Researcher: A lone tyrosine stands on a helix at this site, beside a set of strands and an acidic loop. The target is a BRCT domain-containing protein from Planctomycetota, and the binder is a 75-residue minibinder.

Target sequence: MKRKKTYGFSVVLTARSLSAEECDALYEAGCDDGTIVTRNRVTFIAFDRKAESLEQAIRSATANVRAAGFEIVRVEMPALV

Starting binder: SFEEDNEELFELLVQFRRAARAGDDKKAYEIFAKIIEIVKKNPSLKDMVRKNARKHKKVLKKLKKKFGLDLSILQ

Computed backbone of the complex, before any changes:
Amino acid sequence: MKRKKTYGFSVVLTARSLSAEECDALYEAGCDDGTIVTRNRVTFIAFDRKAESLEQAIRSATANVRAAGFEIVRVEMPALV
Amino acid sequence: SFEEDNEELFELLVQFRRAARAGDDKKAYEIFAKIIEIVKKNPSLKDMVRKNARKHKKVLKKLKKKFGLDLSILQ
Repeated sequence: MKRKKTYGFSVVLTARSLSAEECDALYEAGCDDGTIVTRNRVTFIAFDRKAESLEQAIRSATANVRAAGFEIVRVEMPALV
Repeated sequence: SFEEDNEELFELLVQFRRAARAGDDKKAYEIFAKIIEIVKKNPSLKDMVRKNARKHKKVLKKLKKKFGLDLSILQ
């Protein structure tokens, strides 16, 4: 039986900054397990996503971001040790 | 430096969200107090804190009431 784990990764957006309303749209679309960060005019969402696999975590997070109306540049993974 | 404070703020925002989701009010208060100090030092970081705080209105209201957390700088 598969056990869910929490996966850490960031989804980088094409938008350079987000309004308060845009952040709310992301939260409402299912991104409330993420932290929205703008640094050096790059905006990304750092997720702690609970899922059955890393692939499922990323697929569901990117689907949530796109459903909120945002385009994705890339997904960034923390270094594997 | 500003870059070091920005990185620390990012880490604290992540930790705050985790503590808030766990219902650990004391830890959440301690973390957010540190966030406030960074914003006082670097007011240009205020907007990022305000945007992330919007999803935590209920928790922040509780921390203000329970621990006297001063949110005035985020107005």

How do they meet?

Modeller: The binder's helix 1 lies across the target's strands, while helix 3 and the following loop reach the target helix bearing Y27. Every structure and outcome here comes from computational prediction, with nothing measured in a lab. Each variant is compared with the baseline, the best design so far.

Researcher: In helix 3, M48 rests on target V37 and T38, while R54 touches target A20 and pairs with D24. What do M48R and R54N do?

Modeller: They are predicted to impair binding greatly. No reliable pose emerges, so I can only suggest that charge suits the valine surface poorly, or that the salt bridge is missed.

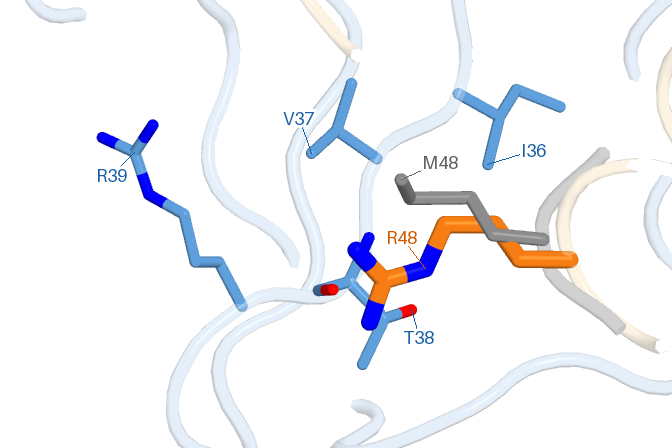
M48R overlaid on the earlier pose near target V37 and T38, with the old side chain gray, the new one orange and target residues blue. Throughout, dashed lines are the polar contacts of just the one model drawn; some don't hold up in repeat predictions, and the text doesn't count them.

Researcher: What about R21Q with K55P? R21 has no stable partner, and K55, in the loop, lies against target Y27 and hydrogen-bonds to the target backbone at D32 and G34.

Modeller: Predicted affinity is much higher, and this becomes the baseline. P55 keeps the tyrosine contact, while binder Q21 now bonds to the backbone of target D32, and binder R17 to that of G34. Helix 1 thus takes over the lysine's bonds, and proline may stiffen the loop, though neither mutation can be credited alone.

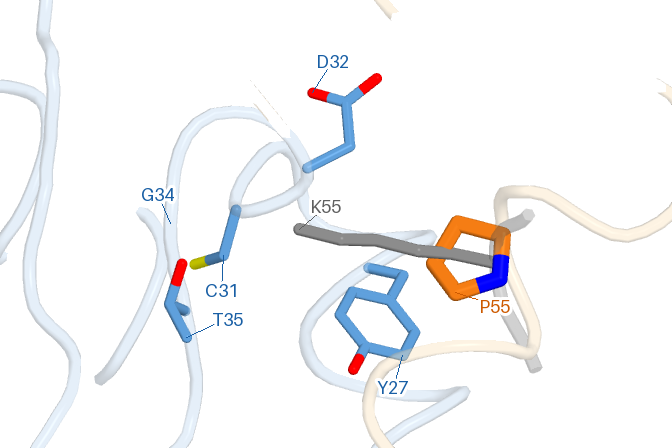
K55P beside target Y27, D32 and G34.

Researcher: F10 covers target V37, F44 and A46, and N52 touches target I36 and bonds to its backbone. How do F10L and N52Q fare?

Modeller: This variant is a far poorer predicted binder, with no dependable placement. Leucine may underfill the hydrophobic patch, or glutamine may be too long for the backbone bond.

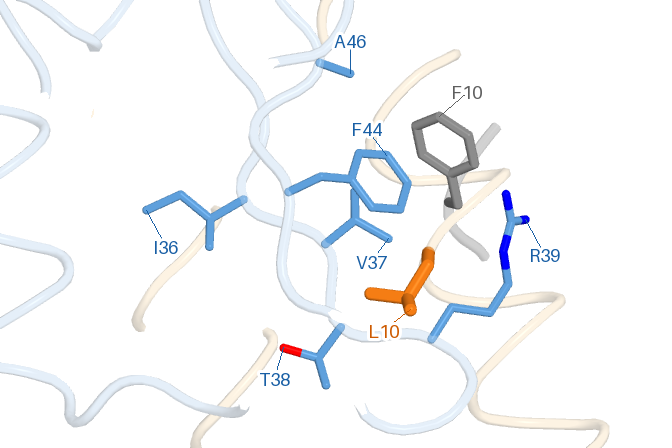
F10L with target V37, F44 and A46.

Researcher: And N52L with R54Q, changing the partners of target I36 and of target A20 and D24?

Modeller: The pair is computed to be strongly unfavorable. L52 still touches I36, but its side chain cannot bond to the backbone, and Q54 holds D24 by a hydrogen bond in place of a salt bridge. Either polar loss could be responsible.

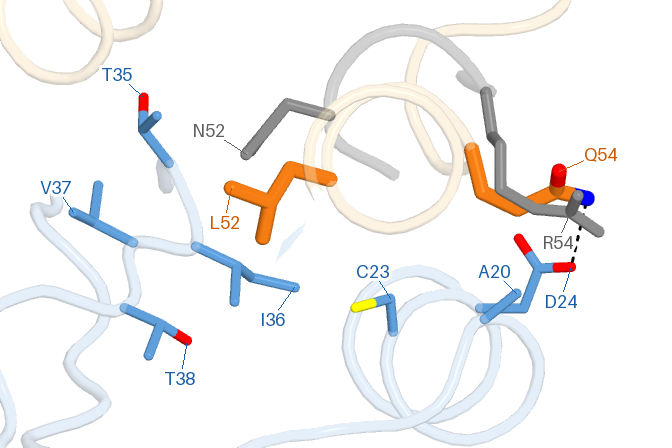
N52L and R54Q near target I36, A20 and D24.

Researcher: E7 forms a salt bridge with target R39, and L13 grazes target T35. What happens with E7Q and L13A?

Modeller: Predicted affinity is much lower. Q7 hydrogen-bonds to R39, and A13 still grazes T35. Losing the charge pair may matter, as may losing leucine's bulk within the binder.

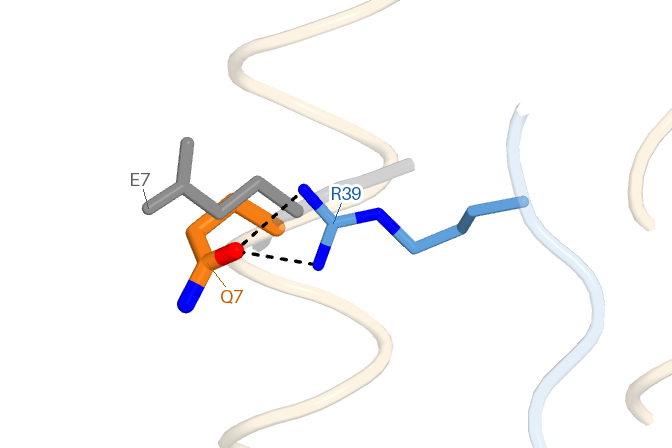
E7Q beside target R39.

Researcher: Take E3N and V14N. E3 makes no lasting contact, and V14 sits against target T35.

Modeller: I expect a much weaker binder, even though N14 hydrogen-bonds to T35. A new polar bond may not repay the cost of shedding water and giving up valine's packing, but E3N could also contribute.

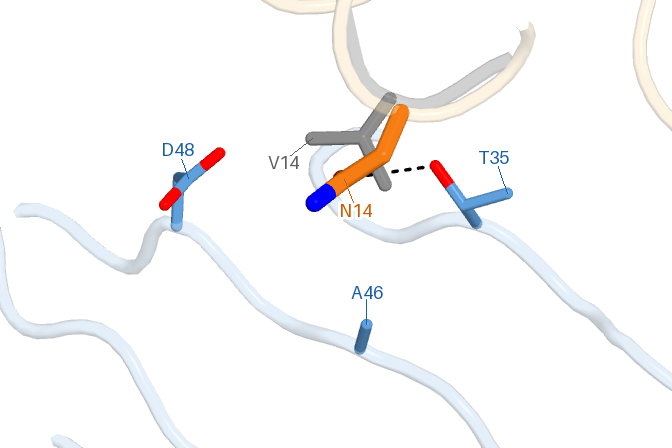
V14N near target T35, A46 and D48.

Researcher: Suppose F10A replaces the ring on the target's hydrophobic patch, and L13R the leucine skimming target T35.

Modeller: That is predicted to impair binding severely. A10 reaches only target V37, and the binder shifts, with R13 lying on T35 and bonding to the backbone of target I36. The added bond apparently cannot make up for the ring.

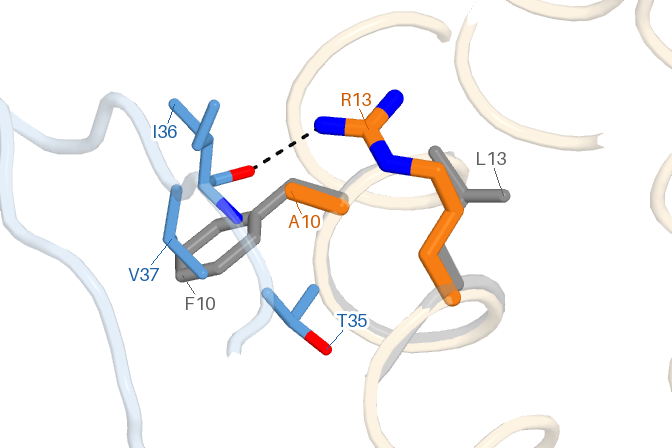
F10A and L13R near target T35, I36 and V37, with the old binder overlaid on the new pose.

Researcher: What of L13K with Q21L? L13 has that faint contact with target T35, and Q21 bonds to the backbone of target D32.

Modeller: The combination is computed to be highly unfavorable, and its pose is uncertain. Leucine cannot make glutamine's side-chain bond, which is one plausible cause.

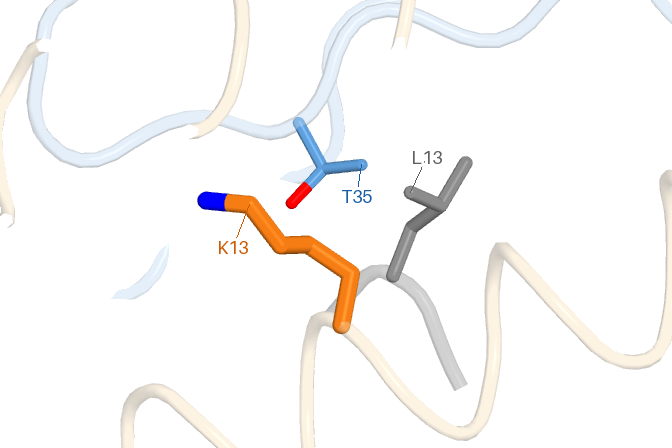
L13K beside target T35.

Researcher: F10Y and V14T each introduce a hydroxyl, one over target V37, F44 and A46, the other against target T35. What follows?

Modeller: Predicted affinity is lower. Y10 keeps the ring's contacts and adds T35, to which T14 hydrogen-bonds. The contacts don't explain the decline, though partly burying hydroxyls may carry a cost.

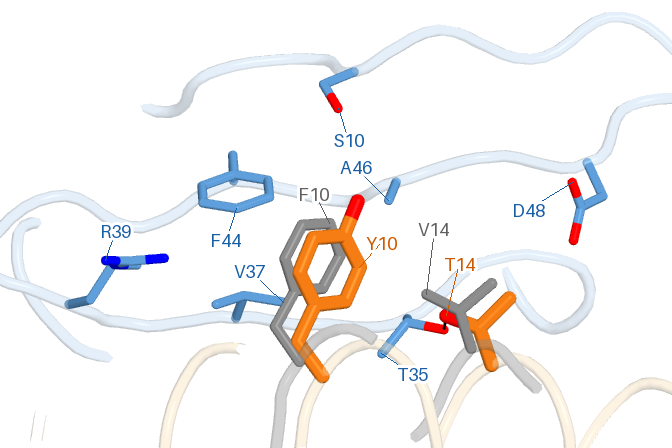
F10Y and V14T among target T35, V37, F44 and A46.

Researcher: R17 bonds to the target backbone at D33 and G34, bonds to target T35 and pairs with D48. P55 leans on target Y27. What do R17D and P55N give?

Modeller: A far poorer predicted binder, without a trustworthy pose. Aspartate would face the target's acidic D32, D33 and D48, so repulsion is likely, perhaps compounded by a looser loop.

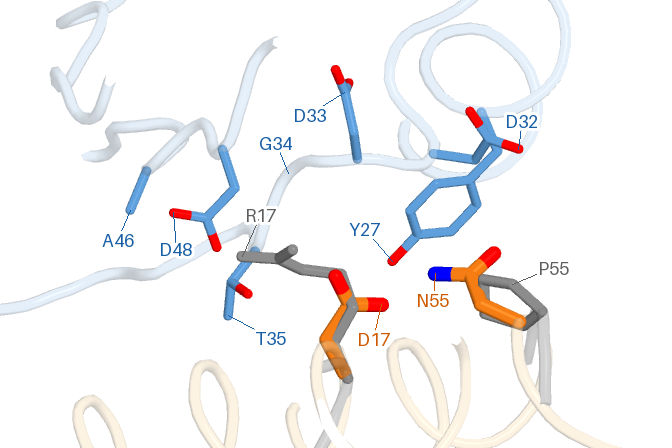
R17D and P55N overlaid on the earlier pose near target Y27, D33 and D48.

Researcher: Consider R17T, within that same network, with K51S. K51 bonds to the backbone of target L18 and stretches over S19, A20 and C23, while its own backbone bonds to target Y27.

Modeller: These mutations are predicted to impair binding sharply. T17 merely touches target D33, and S51 retains only the C23 contact and the bond to Y27. Both side chains seem too short for the former partners.

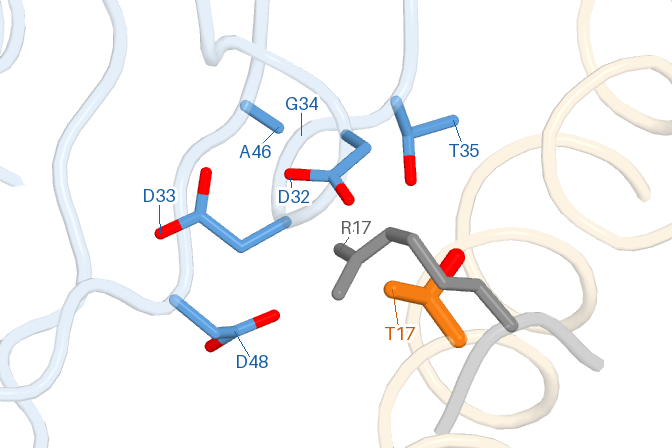
R17T near target D33, G34 and D48.

Researcher: How about E7Y and R17I, at the salt bridges to target R39 and D48?

Modeller: This variant is expected to be a much weaker binder. Y7 hardly reaches R39, and I17 only rests on target T35. Modest packing probably cannot replace the charge pairs and arginine's hydrogen bonds.

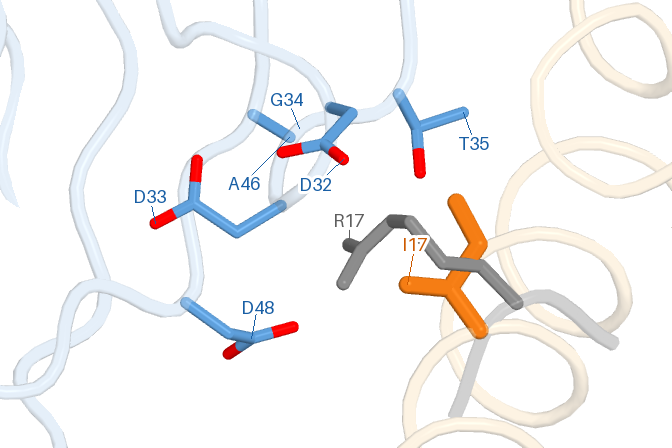
R17I near target T35 and D48.

Researcher: And E3G with R17A? E3 lacks a steady partner, whereas R17 spans target D33 to T35, plus D48.

Modeller: Predicted affinity is far lower. A17 just brushes T35, and binder Q21 loses its bond to target D32. Arginine may help position that neighbor, although glycine could also loosen the helix.

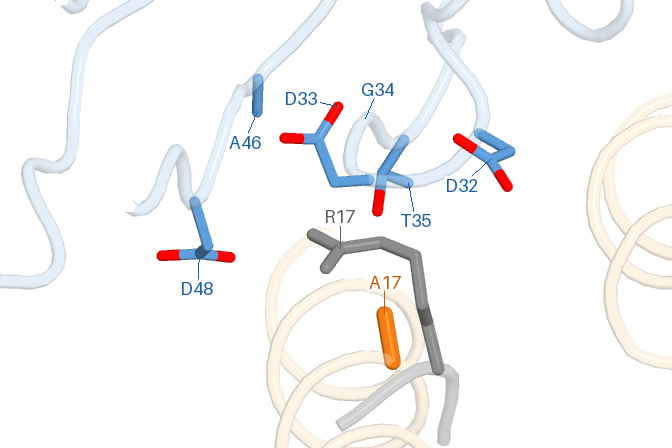
R17A near target D32, T35 and D48.

Researcher: What if R17N changes the arginine at the target's acidic loop, and K51I the lysine bonded to target L18?

Modeller: Together they are computed to be very unfavorable. N17 bonds to the target backbone at D32 and G34 but has no salt bridge. I51 keeps target C23 and Y27 while losing L18, S19 and A20, so both helices probably lose grip.

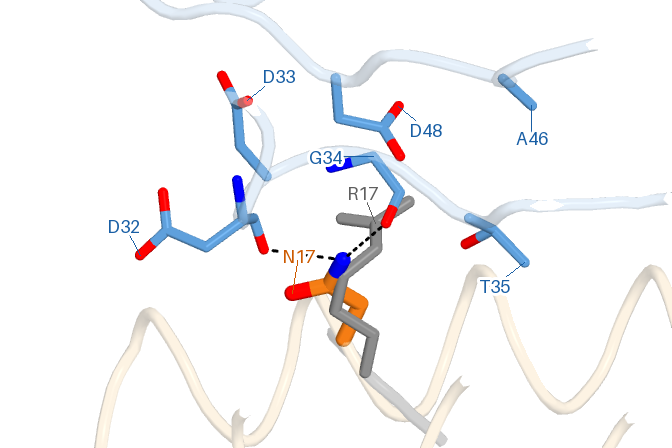
R17N with target D32, D33 and G34.

Researcher: E3K and Q21E alter the charge of a residue with no regular contact and of the one bonded to target D32. With what effect?

Modeller: The variant is a poorer predicted binder. K3 finds no steady partner, and E21 only skims target D32 and D33. Glutamate lacks glutamine's hydrogen-bond donor and is probably repelled there.

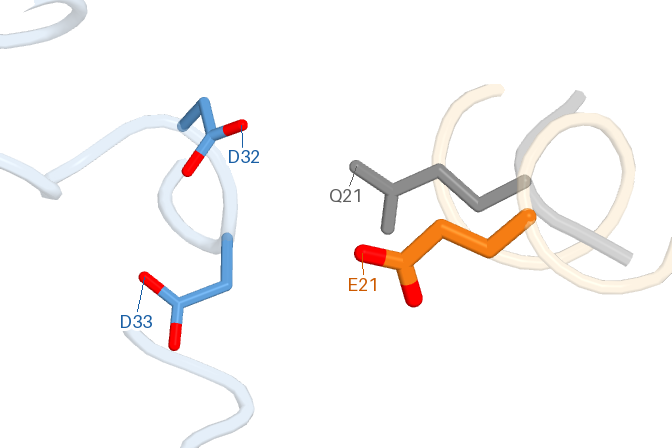
Q21E beside target D32 and D33.

Researcher: How does R17N do alongside E7L, replacing the partners of target D48 and R39 respectively?

Modeller: Predicted affinity is lower. L7 lies against R39, and N17 again bonds to the target backbone at D32 and G34. The drop is smaller than with R17N and K51I, hinting that asparagine partly substitutes for arginine and that binder K51 matters.

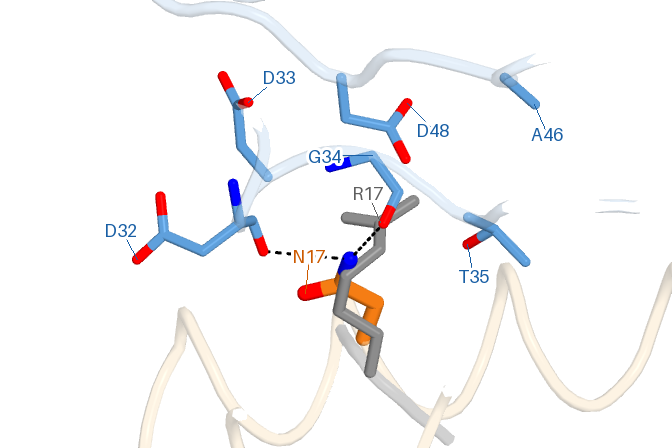
R17N near target D32, G34 and D48.

Researcher: Neither K46 nor R50, in helix 3, holds a consistent contact with the target. What do K46Y and R50Y do?

Modeller: They are predicted to improve binding, and both join the baseline. Y46 has no stable partner, and Y50 only grazes target A20. Elsewhere, binder F10 gains contact with target T35, and binder N52 bonds to target Y27. The tyrosines' own contacts don't explain the gain; they may subtly adjust how the helices sit.

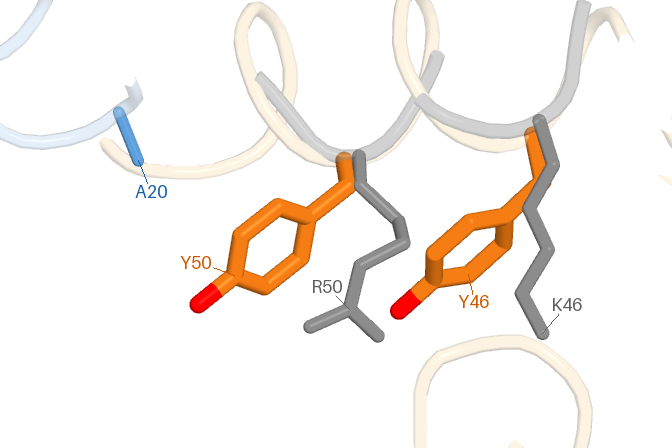
R50Y and K46Y, shown with target A20.

Researcher: From there, what about R17M and Y50F? R17 still has its network around target D33 and D48, and Y50 its light touch on target A20.

Modeller: A far weaker binder is expected, and no convincing pose appears. Methionine offers length without arginine's charge or hydrogen-bond donors, making it the likelier cause, though Y50F is not tested separately.

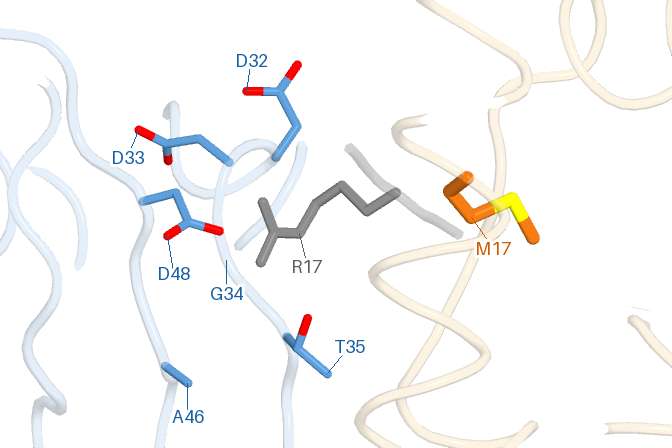
R17M overlaid on the earlier pose near target D33, G34, T35 and D48.

Researcher: Which design is best overall?

Modeller: The one carrying R21Q, K46Y, R50Y and K55P. It is a far better predicted binder than the start, with a confidently modelled interface.

Final sequence: SFEEDNEELFELLVQFRRAAQAGDDKKAYEIFAKIIEIVKKNPSLYDMVYKNARPHKKVLKKLKKKFGLDLSILQ

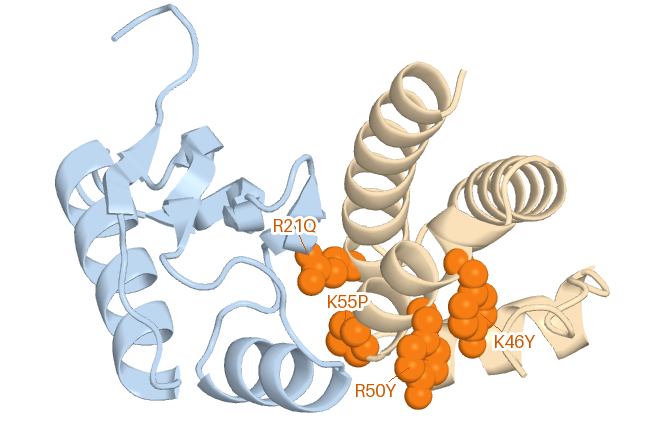
The final complex, with the target pale blue, the binder pale orange and side chains that differ from the start as orange spheres.

Researcher: So what does this target want from a binder?

Modeller: Because the mutations come in pairs, individual roles are inferred. On helix 1, the predictions favor phenylalanine at 10 over target V37, F44 and A46, and nonpolar valine at 14 against target T35. They favor arginine at 17 to link the target backbone with D48, a neutral hydrogen-bond donor at 21 for target D32, and an acid at 7 facing target R39.

On helix 3, they favor methionine at 48 against target V37, lysine at 51 and asparagine at 52 for the target backbone at L18 and I36, and arginine at 54 for target D24. Proline at 55 fits against target Y27, and the tyrosines at 46 and 50 appear to help indirectly.

The predictions argue against shrinking the ring at 10, placing acids beside the target's acidic loop, and trading salt bridges or backbone hydrogen bonds for packing alone. Most consistently, they favor keeping binder R17, since every variant that replaces it has lower predicted affinity.